User: What chemical problem does a minibinder face on this bacterial SDR family NAD(P)-dependent oxidoreductase?

Target: MTKALLPELKKANGAKVVQITSRAHWFSPFHFGDPNFIDTPYDKWVAYGQSKTAVSLLSVALDELYKKDNIRSFAVHPGSIVTNLSHNLTDEELSEMGAINKNGERGYDSYNNEHKTIKEGAATIVWCAVSQQLAGYGGVYCENGDIAPIATDDTDRIGVKPWAIDKEAAHTLWEETPLLFK

Starting binder: RFYLSFFFSFDPDNEEEELEAVEEALELEPDDEFFKEILREALKELIKIAKEKDASVGVEPDGDGFAIFFFFQ

Predicted complex (target, then binder):
Amino acid sequence: MTKALLPELKKANGAKVVQITSRAHWFSPFHFGDPNFIDTPYDKWVAYGQSKTAVSLLSVALDELYKKDNIRSFAVHPGSIVTNLSHNLTDEELSEMGAINKNGERGYDSYNNEHKTIKEGAATIVWCAVSQQLAGYGGVYCENGDIAPIATDDTDRIGVKPWAIDKEAAHTLWEETPLLFK
Amino acid sequence: RFYLSFFFSFDPDNEEEELEAVEEALELEPDDEFFKEILREALKELIKIAKEKDASVGVEPDGDGFAIFFFFQ
Repeated sequence: MTKALLPELKKANGAKVVQITSRAHWFSPFHFGDPNFIDTPYDKWVAYGQSKTAVSLLSVALDELYKKDNIRSFAVHPGSIVTNLSHNLTDEELSEMGAINKNGERGYDSYNNEHKTIKEGAATIVWCAVSQQLAGYGGVYCENGDIAPIATDDTDRIGVKPWAIDKEAAHTLWEETPLLFK
Repeated sequence: RFYLSFFFSFDPDNEEEELEAVEEALELEPDDEFFKEILREALKELIKIAKEKDASVGVEPDGDGFAIFFFFQ
């Protein structure tokens, strides 16, 4: 998110910012003490999870800071989709992602709240940008065409972890972001 | 930054060319086809809605993905 556009958005008659997060935020909160894994072992899934948690936190902070200027911010998980590009992955790699069905074919065993078509994946993004159902909302995590509930059961793949929408963490990340990139 | 506004006047006859320019400007990796296809579908719908409402659509890089802006002039 570049801050260069904020002056233009403040001049507008209302603005929506939609940022792409992921279910992968479940893998990790943001590691404020060691975000670059200098003193802890690097794990690519933990690092990816941290990056998506950061996207969600920055969206919360953006909304808190600029909602008085009619700028509302949303983090969206579009779903998991098997695309044409996934044919470049081995069946073993797809199996590790859950993208091989029980018949040994590429694809999911069923389509549900997590596995989406391209149109379904885009729909939540469009909904966050334009829906009147979100009037008065912002700084929320969205999936499945709705504001996500707090995740309480790791087996149902529904909802947002509290660490990805924590307002104190969001504020801290926003304040520390320039230092982290210097 | 200057290129963030080229979506505001999408020409239906050049839609594919304009979408490819956005993907290049966002520096999306070739193996990020998931994000490319989602982005294309979302932008097609948002541009239609923006024209109907006299609004604007922008897009910029955001980590390994993108951020979309929808706003009124």

Reply: It must cover greasy side chains while satisfying an exposed strand edge and nearby charges. The binder's second helix lies against target I118 to V130, and its second strand forms backbone hydrogen bonds with target N13 to V18. However believable, every structure and binding effect here is computed, not measured.

User: What does L46Q+D64N do?

Reply: It is predicted to diminish binding sharply. Q46 puts a polar amide against hydrophobic target V126 and A129, while N64 trades a salt bridge with target K52 for a backbone hydrogen bond. Either could be costly, and the starting design remains the current lead.

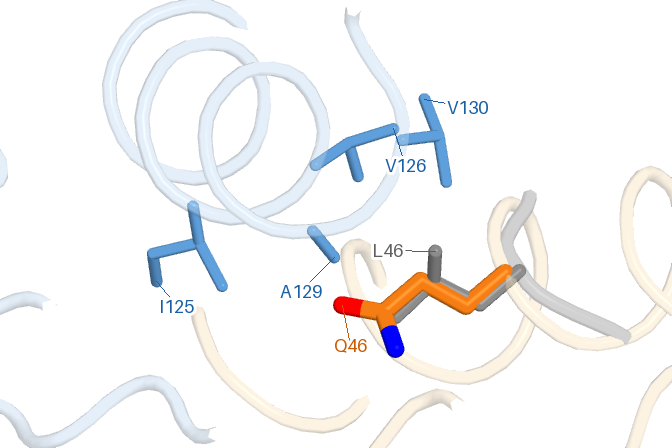
L46Q near target V126 and A129, with the old side chain gray, the new orange and target residues blue. Only one of the repeated predictions is pictured each time, with dashes for its possible hydrogen bonds; some don't hold up in repeat predictions, and the text doesn't count them.

User: And E33I+F66E?

Reply: The modelled interaction is about as strong as before, so the lead stays. I33 loses target L85. E66 gives up target I125 but keeps I20 and pairs with K52, perhaps compensating, though the binder also shifts.

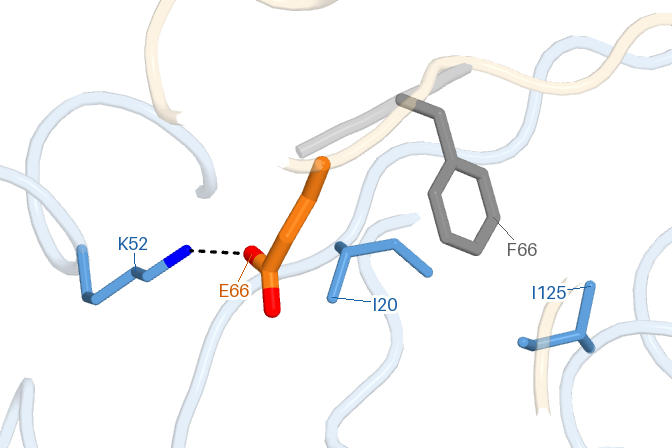
F66E with target I20, K52 and I125.

User: What about D62F+F69I?

Reply: The modelled interface improves, making this the current lead. In a binder loop, aspartate 62 only grazed the target, whereas phenylalanine reaches a largely hydrophobic patch including L58, W174, L180 and F181. The smaller I69 retains target L5, L9 and V17. Added burial may help, but neither substitution is isolated.

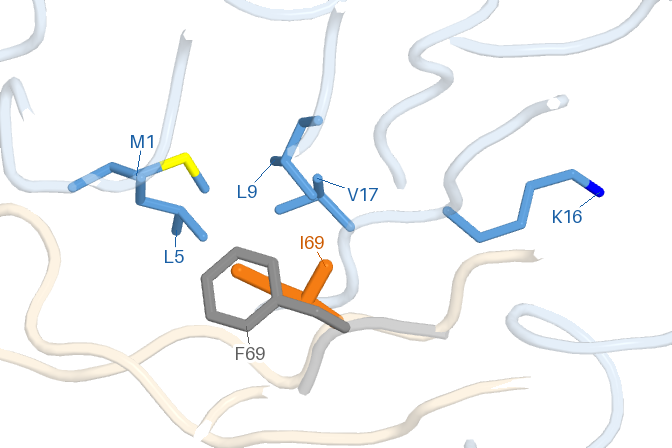
F69I with target M1, L5, L9 and V17.

User: How does D31N+F34N+I49F+I68V fare?

Reply: It is less likely to bind, by the model. N34 hydrogen-bonds to the target loop around T83 but abandons I118, and the binder shifts. N31 has no steady contact, F49 adds target V126, and V68 keeps its backbone bond. The polar gains may not repay the lost ring.

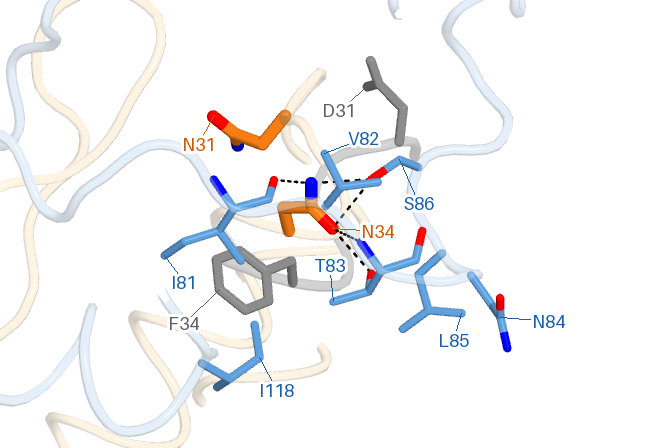
F34N and D31N with target I81, T83, S86 and I118.

User: What happens with K53R+A67R?

Reply: Predicted binding is essentially unchanged, and neither is kept. R53 hydrogen-bonds to the backbone of target V130, and R67 to target Q19. Such bonds may gain little over bonds to water.

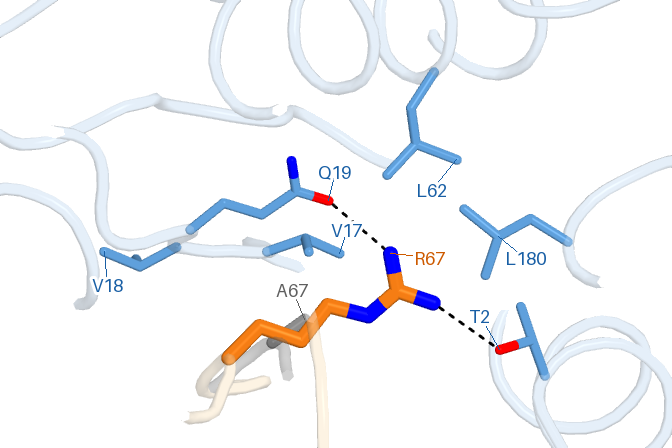
A67R with target V17, V18 and Q19.

User: And A42V+E60D+F66N+I68E?

Reply: The modelled interface deteriorates badly. As the binder shifts, E68 loses the backbone bond to target V18 and turns to T2 and Q19, while N66 leaves target I20. The shorter D60 loses target T2 and L5; V42 keeps its neighbors. Disrupted strand pairing is a plausible cause.

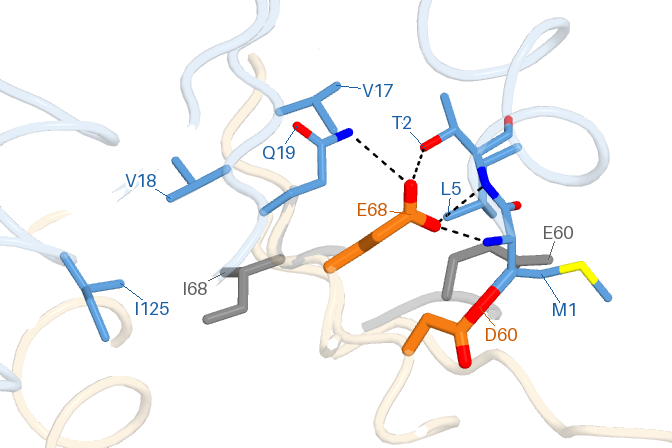
I68E and E60D with target M1, T2, V18 and Q19.

User: What about E37Y+E41G+F62A+I69V?

Reply: This variant is predicted to destabilize the complex. Y37 still meets target I118, but the other three shrink: G41 loses target I118 and the K119 salt bridge, A62 leaves the hydrophobic patch, and V69 loses target L5. The losses probably add up.

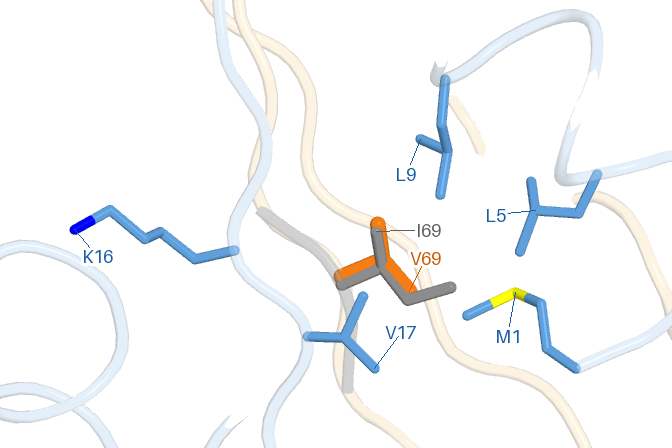
I69V with target L5, L9 and V17.

User: What does F62E+F70V do?

Reply: The modelled interaction holds roughly steady, and the lead stands. E62 retains only target Q19, while V70 loses target A129 and V130 but keeps its backbone bond to K16. The contacts don't explain this tolerance, but neither ring appears essential.

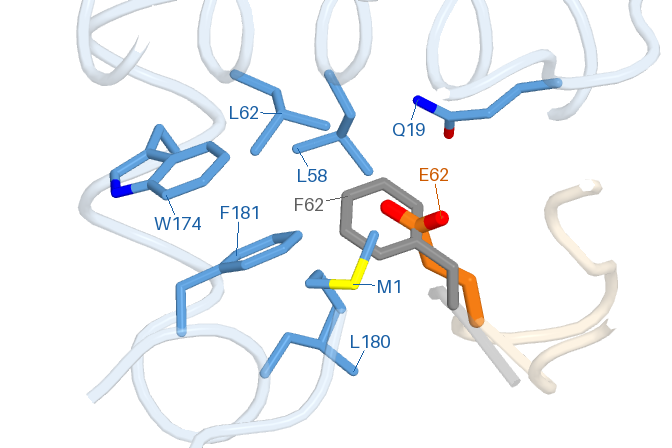
F62E with target Q19, L58, W174 and F181.

User: And A42F+E45R+F66M+A67M?

Reply: It is far less likely to bind, by the model, which cannot place the binder reliably. A42 sat against target A122 and I125, so phenylalanine might overcrowd that spot, though this is conjecture.

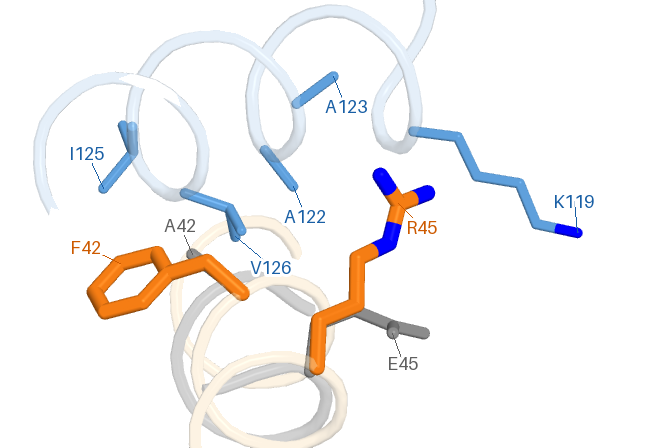
A42F and E45R with target A122, I125 and V126.

User: How about E41L+A67R+F70V+F72Q?

Reply: Together they are predicted to boost binding, and become the current lead. L41 sacrifices the salt bridge with target K119 but lays a hydrophobic side chain along I118, K119 and A122. R67 reaches target M1, V17 and Q19, while V70 and Q72 preserve strand pairing. A67R and F70V each appeared in neutral variants, which hints at L41 or Q72 without proving it.

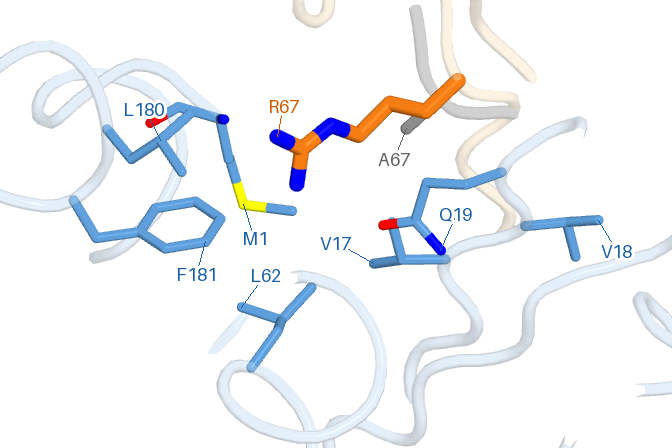
A67R with target M1, V17 and Q19.

User: What about S5T+I38V+F66I+F71I?

Reply: The modelled interaction gets stronger, so all four enter the current lead. I66 adds a backbone bond to target I20, extending the pairing, as may suit a strand-favoring, beta-branched residue. V38 keeps target I118, G121 and A122, while binder F34 gains G79, S80 and K116. I71 retains only target L9, and T5 is marginal.

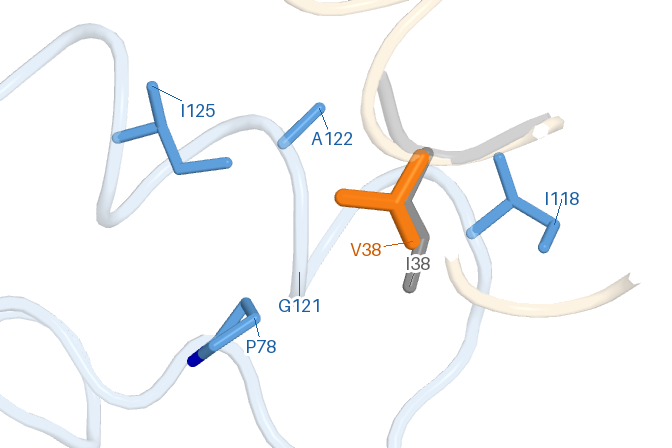
I38V with target I118, G121 and A122.

User: And F34V+E37Q+D64L+R67T?

Reply: These are predicted to destabilize the complex severely. V34 keeps target I81 but loses G79, S80, K116 and I118. L64 cannot form aspartate's bonds to target S51 and K52, and T67 loses the hydrogen bond to Q19. Q37 changes little. Several anchors go at once, so blame is uncertain.

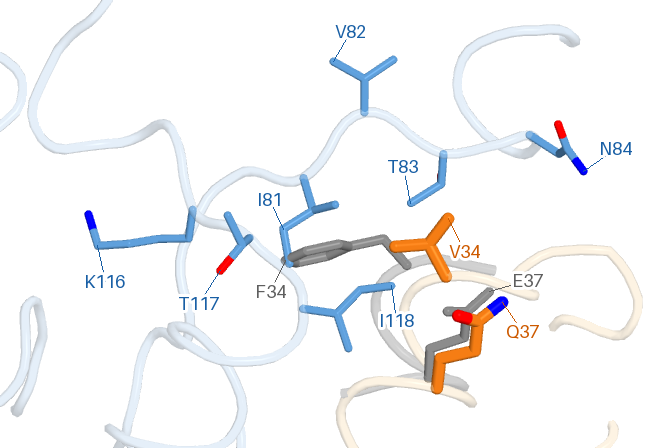
F34V and E37Q with target I81, T83, K116 and I118.

User: What does V22L+E29H do?

Reply: The modelled interaction gets weaker. Neither position steadily touches the target, before or after. Binder F34 loses target G79, S80 and I81, suggesting an indirect effect on how the helix sits.

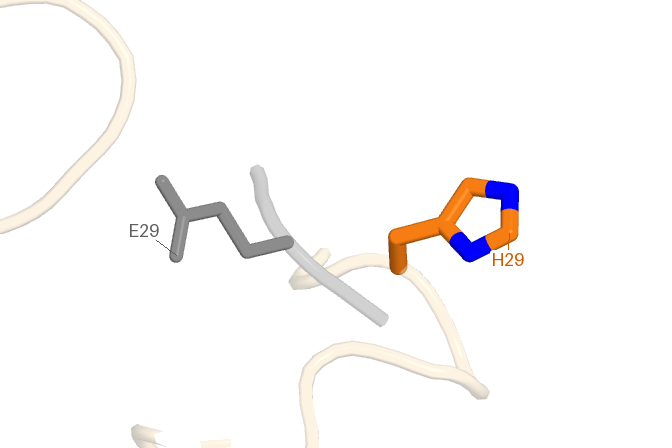
E29H, with the old binder overlaid on the new pose and no target residue near enough to draw.

User: And D32T+F34Y+L46F+I69D?

Reply: This is predicted to diminish binding drastically, with no dependable arrangement emerging. D69 brings charge where isoleucine met target L5, and Y34 and F46 enlarge interface side chains. Any of these might be responsible.

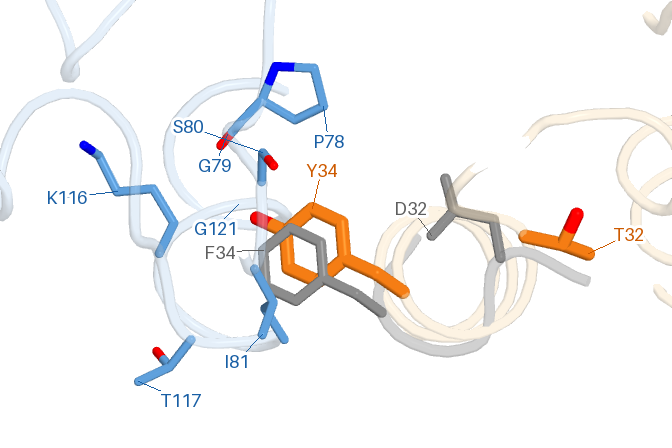
F34Y and D32T with target G79, S80, I81 and K116.

User: What about D31A+F34D+V38T+Q72Y?

Reply: The modelled interface deteriorates. D34 hydrogen-bonds to target T83 and S86 but leaves I118, echoing N34. T38 also loses I118, and A31 loses target H87. Y72 gains a bond to the backbone of target A129, apparently too little compensation.

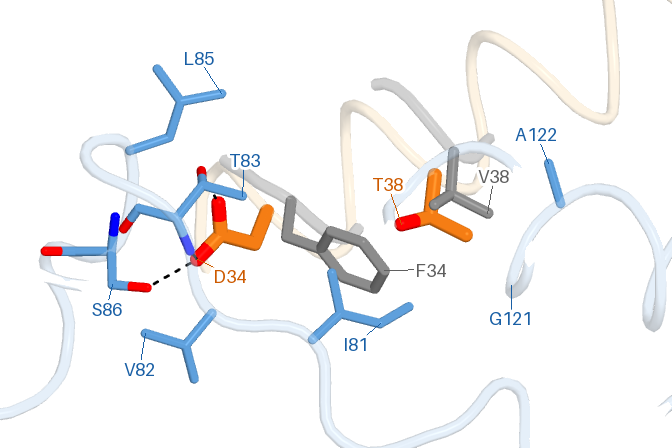
F34D and V38T with target I81, T83, S86 and G121.

User: How does F34W+F62L+I68L+V70E fare?

Reply: The modelled interaction gets much weaker. The bulkier W34 retains only target I81, suggesting a poor fit, and L62 loses target V55, L58 and K182. L68 and E70 keep their backbone bonds, but binder Q72 loses its bond to target N13.

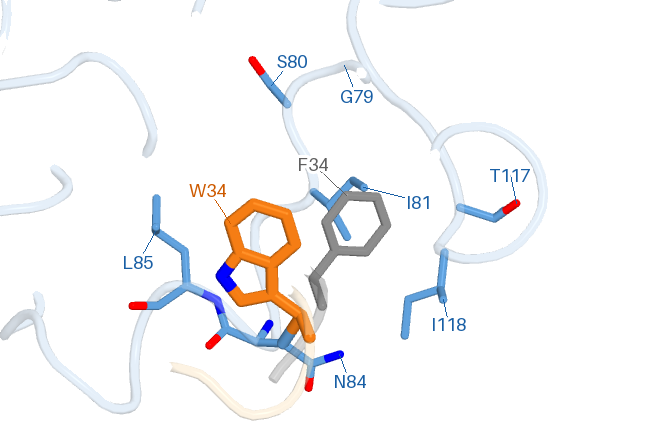
F34W with target G79, S80, I81 and I118.

User: Which design comes out best, and what does this target want?

Reply: The best carries D62F+F69I, E41L+A67R+F70V+F72Q and S5T+I38V+F66I+F71I, and is predicted to bind far better than the start.

Final binder: RFYLTFFFSFDPDNEEEELEAVEEALELEPDDEFFKEVLRLALKELIKIAKEKDASVGVEPFGDGIRIIVIQQ

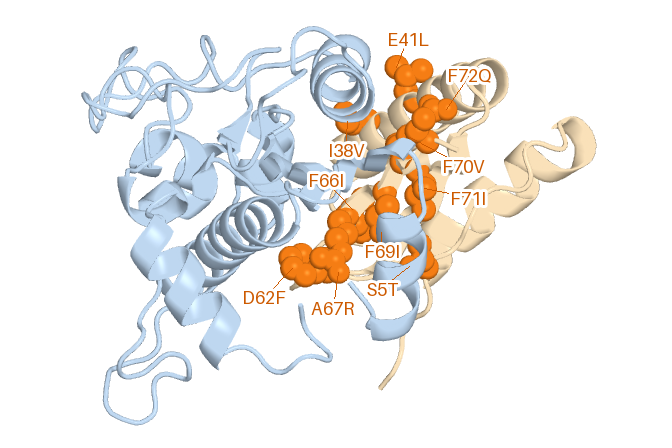
The whole final complex, target pale blue and binder pale orange, with side chains changed from the start as orange spheres.

The predictions favor continuous backbone pairing from binder 66 to 72 along target I20 to N13, with isoleucines at 66, 69 and 71 covering target I20, L5 and L9. On the helix, they favor F34 between target G79 to I81 and I118, compact V38 and A42, and aliphatic L41, L46 and I49 along target I118 to V130. Binder D64 suits target S51 and K52, and R67 suits Q19, while the ring at 62 seems dispensable.

They argue against replacing F34, enlarging A42, putting polar groups at 46 or acids at 68 and 69, and trading hydrophobic contact for extra hydrogen bonds. These substitutions all came in groups, so each individual preference remains an inference.